# A nanobody interface with dTTP/UTP pyrophosphatase

## The starting design

The starting design is a 113-residue nanobody (VHH) set against a largely helical patch on dTTP/UTP pyrophosphatase. Nothing here is measured: all structures and effects come from structure prediction. Residues are numbered sequentially along each chain, not by an antibody scheme.

Target sequence: MTPLYLASGSPRRRELLTQIGVPFIVISAPVDESPLPSESAPAYVERLARAKAAAGLVSVDGPAVVLGADTAVVLDGRILGKPENREDALAMLADLSGREHQVLTAVALDDGQRVHSFCVTSTVRFRAISTDEAQRYWASGEPSDKAGGYAIQGLGAVFVSGLSGSYSAVVGLPLCETADLLGQFGIACWQSLAHTPEVTNPQ

Starting nanobody: QVQLQESGGGLVQAGGSLRLSCAASGNTFRLYRSGWYRQAPGKEREFVAAITTDGLTKYADSVKGRFTISRDNAKNTVYLQMNSLKPEDTAVYYCASEGEEYWGQGTQVTVSS

This is the structural model for those sequences.
Amino acid sequence: MTPLYLASGSPRRRELLTQIGVPFIVISAPVDESPLPSESAPAYVERLARAKAAAGLVSVDGPAVVLGADTAVVLDGRILGKPENREDALAMLADLSGREHQVLTAVALDDGQRVHSFCVTSTVRFRAISTDEAQRYWASGEPSDKAGGYAIQGLGAVFVSGLSGSYSAVVGLPLCETADLLGQFGIACWQSLAHTPEVTNPQ
Amino acid sequence: QVQLQESGGGLVQAGGSLRLSCAASGNTFRLYRSGWYRQAPGKEREFVAAITTDGLTKYADSVKGRFTISRDNAKNTVYLQMNSLKPEDTAVYYCASEGEEYWGQGTQVTVSS
């Protein structure tokens, strides 16, 4: 069986793949994340997902399937990165307060002979967030390393009043679409189930 | 659509050197990984070397230390510098890009003993 490599440092993506019973090996495959001129947010995240998968593939020896992914929080067409400091984080939360924004997650699989990718767009709605709440949330430390200054799977969950799309995509990896793509590359989910024969299962 | 054009092949004596070029044209915006493959008569096409736009490289064991892959991103061109050539390196060399979706037509490299 060709091993799967996860070219991502995200703990959330490791947890999500583990959740659906997909074995993998984590690798570091940093790439230049500078946007290209006039690049749209969907094109940007899909290009980065493909670049990370390709960088991971080049970095390992032997047969491999490499998964790359990228996630962006988008408000009014602009990408919100990680906050630079407290003032930036508070401004981001104020901009998101009481409004909808988009979360885009792209995934790419590359086995050296082909690369397939896709992008999932989800809509997240925040309730109104008071200045006091935003300050207390920053003090928790959670927003400092998160795109858009929040984590839906963490303390920031209390701001989310609605979601349309894929919850797992907003967390960091769209599990439905990812499992389908993994299957196209010969990688089954739920492999940890002891009652399923590994080699001879006629499907 | 992308077009790949190889050049630089030819006849060379063992121990000699050649430099192959692969120029990409067309819509190259999404191409991240490029590489070289080769095919000797009666054999399967085999991996030689790959490079990403960020300069990460990978080589087949049979060519490590003798071949160097490089690229010029401004020209969308990838190079393969082949030194210390052996008769076993005789093959048609193909440039390929992005998941082997795009291939050139190949260039012959013949290494005489």
């Amino acid at each position: 069986m060709t091993p799967l490599y996860l070219a991502s440092g995200s703990p959330r993506r490791r947890e999500l793949l583990t959740q659906i019973g997909v074995p993998f090996i984590v690798i570091s495959a940093p790439v230049d994340e500078s946007p290209l001129p006039s690049e749209s947010a969907p094109a940007y995240v899909e290009r980065l997902a493909r670049a990370k998968a390709a960088a991971g593939l080049v970095s390992v020896d032997g047969p491999a399937v490499v998964l790359g992914a990228d996630t962006a929080v988008v408000l009014d067409g602009r990408i919100l990165g990680k906050p630079e400091n407290r003032e930036d984080a508070l401004a981001m939360l104020a901009d998101l307060s009481g409004r909808e924004h988009q979360v885009l997650t792209a995934v790419a699989l590359d086995d050296g002979q082909r690369v397939h990718s896709f992008c999932v767009t989800s809509t997240v709605r925040f309730r109104a967030i008071s200045t006091d709440e935003a300050q207390r949330y920053w003090a928790s430390g959670e927003p400092s390393d998160k795109a858009g200054g929040y984590a839906i799977q963490g303390l920031g969950a209390v701001f989310v009043s609605g979601l349309s799309g894929s919850y797992s995509a907003v967390v960091g990896l769209p599990l439905c679409e990812t499992a389908d793509l993994l299957g196209q590359f010969g990688i089954a989910c739920w492999q940890s189930l002891a009652h399923t024969p590994e080699v001879t299962n006629p499907q | 659509q992308v077009q790949l054009q190889e050049s630089g092949g030819g006849l060379v004596q063992a121990g000699g050197s050649l430099r192959l070029s692969c120029a990409a044209s067309g819509n190259t915006f999404r191409l991240y990984r490029s590489g070289w493959y080769r095919q000797a008569p009666g054999k399967e096409r085999e991996f030689v070397a790959a490079i990403t736009t960020d300069g990460l490289t990978k080589y087949a064991d049979s060519v490590k230390g003798r071949f160097t892959i490089s690229r010029d991103n401004a020209k969308n061109t990838v190079y393969l510098q082949m030194n210390s050539l052996k008769p076993e390196d005789t093959a048609v060399y193909y440039c390929a890009s992005e998941g082997e979706e795009y291939w050139g037509q190949g260039t012959q490299v013949t290494v005489s003993s």

The binder's CDR1 and CDR2 lie along a target helix bearing R50, A51, A54, A55, L57 and V58, while CDR3 reaches target Q113, R114 and V115. Salt bridges join binder R30, R33 and E98 to target E46, D110 and R50, respectively. Each trial mutates the current lead, initially this design, and is compared with it.

## CDR1 and the helical face

Trial 1 makes F29Y/R33N/T52Y. Binder F29 rests on target L36, R33 lies against target A54, L57 and V58 while pairing with D110, and T52 contacts target V58. The binder's predicted association with the target deteriorates sharply, and no reliable pose emerges. Losing the charge at 33 or crowding the helix at 52 could be responsible, but the effects cannot be separated.

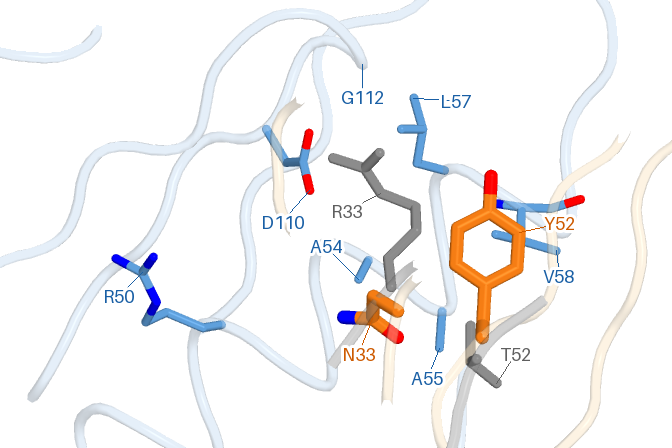
R33N and T52Y, overlaid on the earlier pose near target A54, V58 and D110, with old side chains gray, new ones orange and target residues blue. These views use one predicted model apiece and draw its polar contacts as dashes; the text follows the consensus of the predictions, so the two can differ.

Trial 2, F29L/Y32F, alters the binder's contact with target L36 and the tyrosine covering target A51, A54 and A55. The modelled complex seems more loosely bound, and its arrangement becomes uncertain. Both mutations are conservative and keep nonpolar surface, so the cause is unclear.

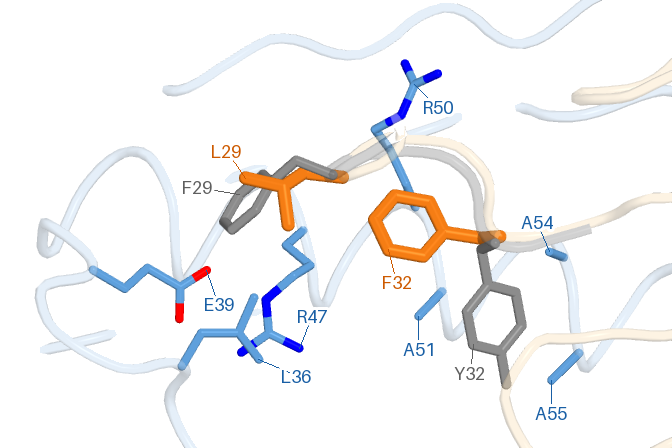
F29L and Y32F with target L36, A51, A54 and A55.

Trial 3, R33V/E98I, replaces the binder residues that pair with target D110 and R50. The binder will likely bind about as well as before, and the starting design remains the lead. The pose shifts: V33 sits on target A54 and A55, and I98 only grazes A54 and D110. Binder T28, L31 and L56 find target L36, D32 and S59, respectively, which may offset the lost salt bridges.

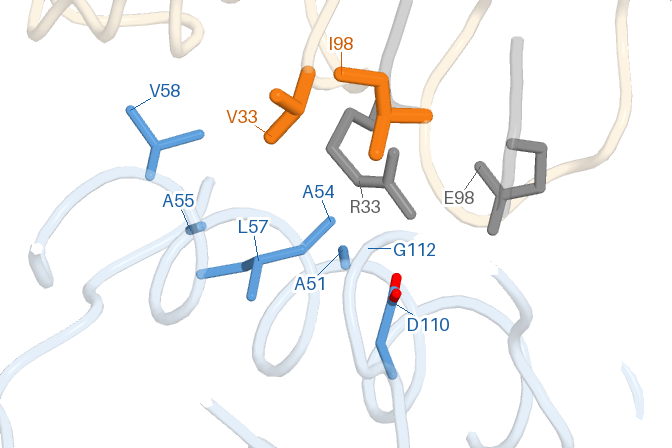
R33V and E98I with target A54, A55 and D110.

## The loops around target R50

Trial 4 makes R30S/E98Q/E101S. Binder R30 pairs with target E46 but lies near the like-charged R50, E98 pairs with R50 and touches V115, and E101 has no stable partner. The predicted outcome for engagement is a large loss, with no dependable pose. Glutamine keeps glutamate's shape without its charge, and removing two salt bridges without compensating packing may be the cost.

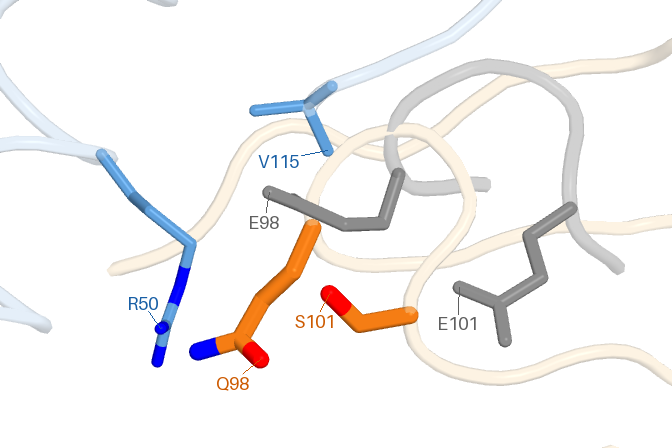
E98Q and E101S with target R50 and V115.

Trial 5, F29N/R30K, again changes the binder residues facing target L36 and E46. The modelled interaction keeps roughly the strength of the current lead, and the variant is not adopted. N29 just brushes target R47, and K30 just brushes R50. Neither the aromatic contact nor the E46 salt bridge therefore appears essential.

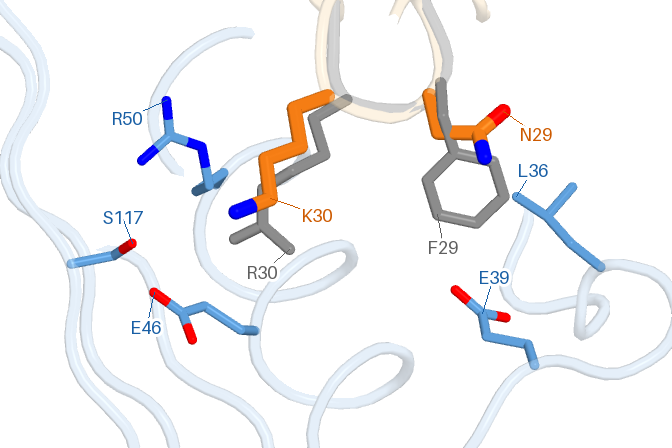
F29N and R30K with target L36, E46 and R50.

Trial 6, Y32R/E100P, replaces the binder's ring over the helix alanines and the glutamate resting on target Q113. Predicted affinity falls steeply, and the binder cannot be placed with confidence. Arginine may suit a nonpolar patch near target R47 and R50 poorly, while proline restricts the CDR3 backbone and removes a hydrogen-bond donor.

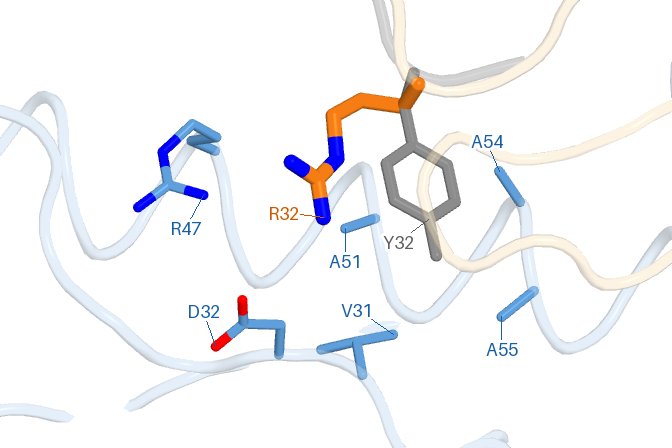
Y32R, overlaid on the earlier pose near target R47, A51, A54 and A55.

## The helix and the neighbouring target loop

Trial 7 makes L56M/T57L/G99S. Binder L56 contacts target A55, T57 grazes target V58, and G99 forms a backbone hydrogen bond with target R114. The predicted association deteriorates greatly, leaving no trustworthy pose. Glycine may permit a close approach that serine hinders, although the two CDR2 mutations could equally be at fault.

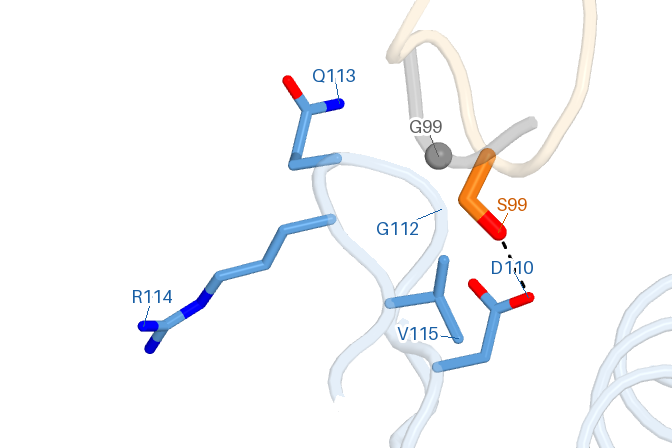
G99S with target Q113, R114 and V115.

Trial 8, Y32V/A50L, changes binder Y32, on target A51, A54 and A55, and binder A50, which scarcely reaches target V58. The modelled complex seems more tightly bound, and this variant becomes the current lead. V32 settles against target R50 and A51, while L50 only brushes L57 and V58. Binder R33 and T52 give up target V58 and gain G112 and A54, respectively, and E100 adds a backbone hydrogen bond with target Q113. A compact side chain at 32 may let the binder seat better, though the leucine may also contribute.

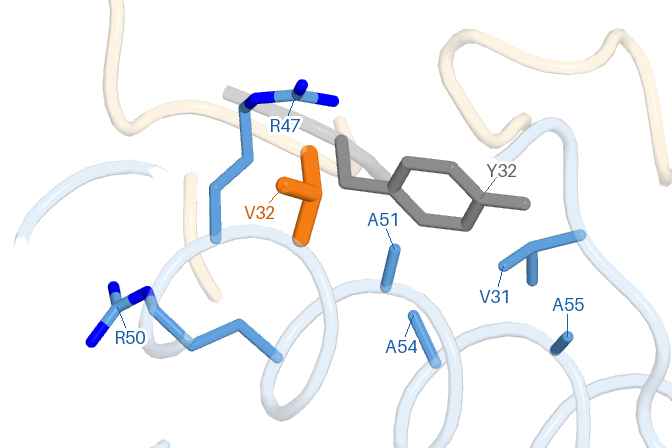
Y32V with target R50, A51, A54 and A55.

Trial 9 makes R33Y/L56V. Binder R33 now touches target A54 and G112 and still pairs with D110, while L56 lies on target A55 and V58. The binder will likely bind far worse, and no convincing pose is found. Tyrosine cannot replace the ion pair and may be too bulky for this site, and valine has less reach toward the helix.

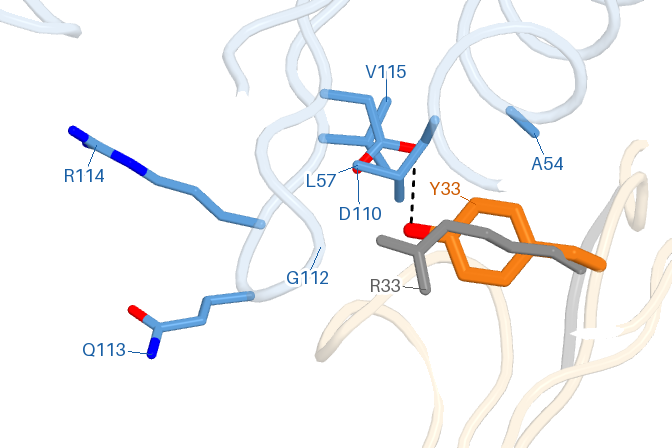
R33Y with target A54, D110 and G112.

Trial 10 makes R30G/L56K/E100I. Binder R30 still sits between target E46 and R50, L56 covers target A55 and V58, and E100 meets target Q113 through packing and a backbone hydrogen bond. The predicted outcome for engagement is an improvement, and all three mutations are carried forward. The G30 backbone hydrogen-bonds to target R50, K56 lies against V58, and I100 keeps the backbone bond to Q113. Binder T52 regains target V58, although R33 loses G112 and binder D54 loses its hydrogen bond to target D32. Exchanging repulsion from R50 for a hydrogen bond is a plausible reason, but no mutation is tested alone.

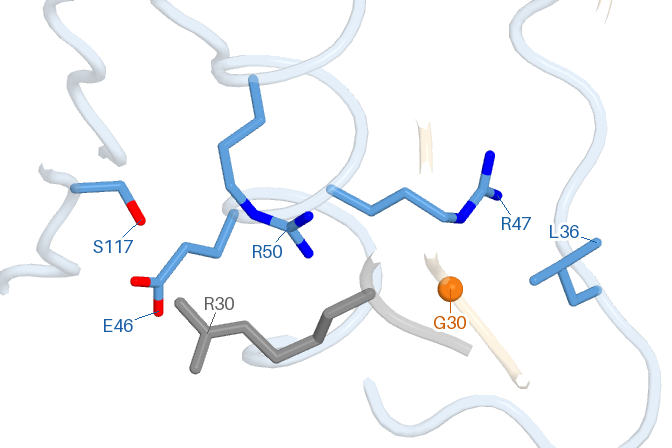
R30G with target E46, R47 and R50.

## The site around target D110

Trial 11, R33H/T57P/E98G, changes the binder's partners for target D110 and R50, along with the threonine that grazes target V58. The modelled interaction is much weaker than that of the current lead, and the pose is unresolved. Histidine is mostly neutral and glycine has no side chain, so both salt bridges are probably lost with little to replace them.

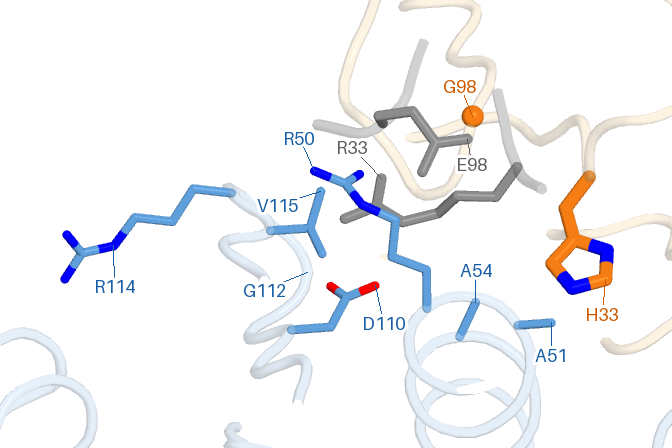
R33H and E98G with target R50, D110 and V115.

Trial 12 makes L31I/R33H. Binder L31 has no persistent contact, while R33 touches target A54 and pairs with D110. Predicted affinity goes down. I31 remains unengaged, and H33 hydrogen-bonds to target D110 and lies against G112 and V115. Binder K64 gains a salt bridge with target D61, yet the new contacts apparently do not make up for arginine's reach and charge. The milder loss suggests that R33H is not the whole explanation for trial 11.

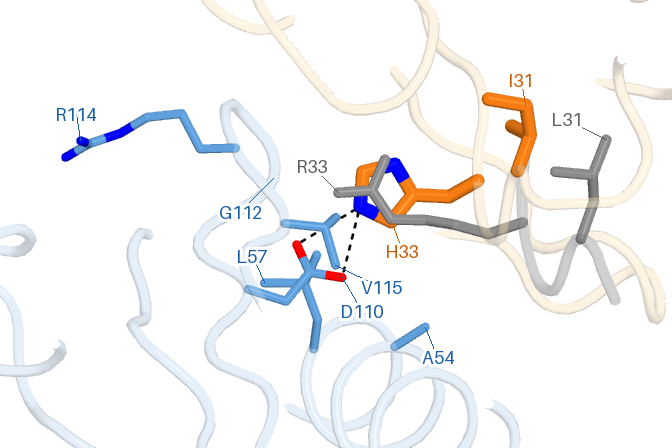
L31I and R33H with target D110, G112 and V115.

## The rim and the end of the helix

Trial 13 makes F29Y/K58L/E98M. Binder F29 now lies on target L36, P37 and E39, K58 touches target L57 and V58 and hydrogen-bonds to the backbone of L57 and V60, and E98 pairs with target R50. The predicted association deteriorates markedly, with no well-defined pose. Lysine suits the free carbonyls at a helix end, which leucine's side chain cannot satisfy, and methionine cannot form the salt bridge. Either loss may matter.

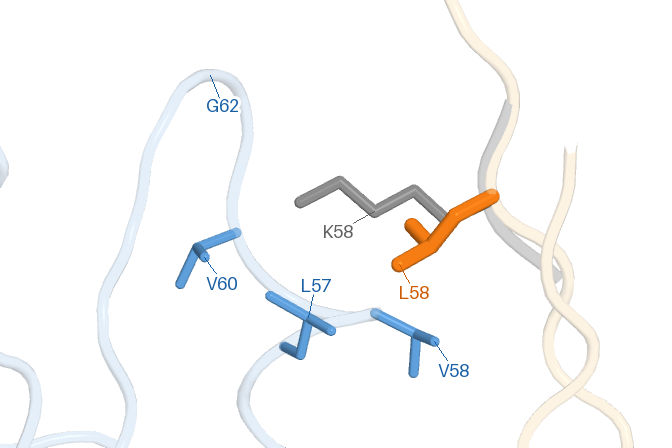
K58L, overlaid on the earlier pose near target L57, V58, V60 and G62.

Trial 14, F29S/T57P, replaces that same binder phenylalanine and the threonine at the edge of target V58. The modelled complex seems more tightly bound, and the variant becomes the current lead. S29 only skims target L36, P57 still grazes V58, and the backbone of binder framework residue F47 gains a hydrogen bond to target Q113. The mutated residues' contacts do not explain the gain, though proline may stiffen CDR2. Its tolerance here points to positions 33 and 98 as the likelier problem in trial 11.

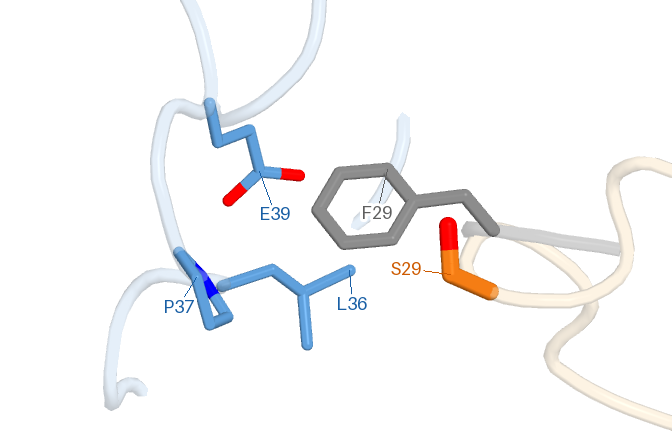
F29S with target L36, P37 and E39.

Trial 15 makes G30I/E98G/I100L. Binder G30 and E98 both engage target R50, through a backbone hydrogen bond and a salt bridge, while I100 now has no lasting contact. The binder will likely bind much worse, and its placement is uncertain. Glycine at 98 removes the ion pair, and a branched residue at 30 may disturb the backbone, threatening both links to R50.

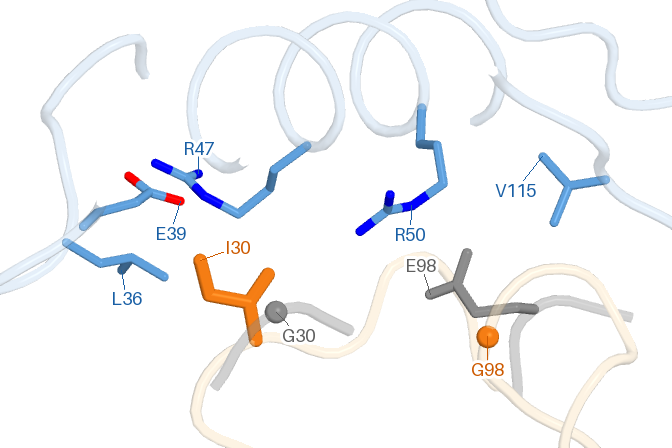
G30I and E98G, overlaid on the earlier pose near target R47, R50 and V115.

Trial 16 makes S29Q/T52M/I100Y. Binder S29 skims target L36, T52 rests on target A54 and V58, and I100 is unengaged. The predicted outcome for engagement is a large loss. Q29 brushes target L36 and P37, M52 adds target A55 to its contacts, and Y100 finds no stable partner. These contacts do not explain the loss, although methionine may crowd the helix, as tyrosine may in trial 1.

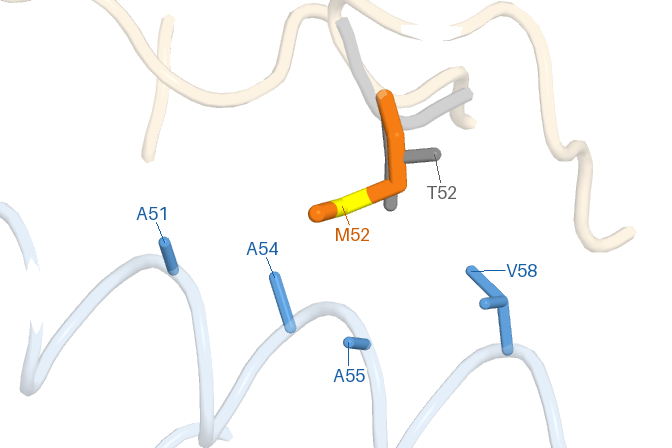
T52M with target A54, A55 and V58.

## What the target asks of a binder

The best design comes from trial 14 and carries F29S/R30G/Y32V/A50L/L56K/T57P/E100I. It is predicted to bind far better than the starting design, with a confidently modelled interface.

Final nanobody: QVQLQESGGGLVQAGGSLRLSCAASGNTSGLVRSGWYRQAPGKEREFVALITTDGKPKYADSVKGRFTISRDNAKNTVYLQMNSLKPEDTAVYYCASEGIEYWGQGTQVTVSS

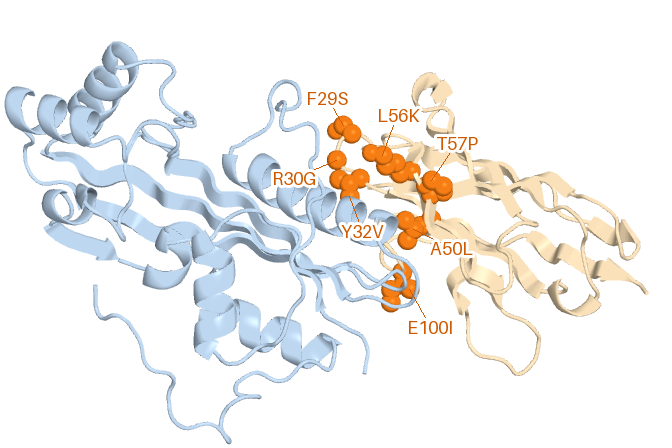
The final complex, with the target pale blue, the binder pale orange and side chains that differ from the start as orange spheres.

The predictions favor compact side chains against the target helix: valine at binder position 32 for target R50 and A51, and threonine at 52 for target A54 and V58. They favor arginine at 33 for target D110, and glutamate at 98 with glycine at 30 for target R50. At the helix end, binder K56 lies on target V58, and K58 hydrogen-bonds to the backbone of target L57, V60 and G62. Binder framework residues Y37 and F47, neither of them varied, hold the target's G112–Q113 loop. A small polar residue suffices at binder position 29.

Because mutations always come in groups, the warnings are provisional. The predictions disfavor bulk at binder position 52, arginine at 32, proline at 100, and replacing K58 or G99. They also disfavor giving up the salt bridges from R33 and E98, a loss tolerated only when the pose shifts and new packing forms.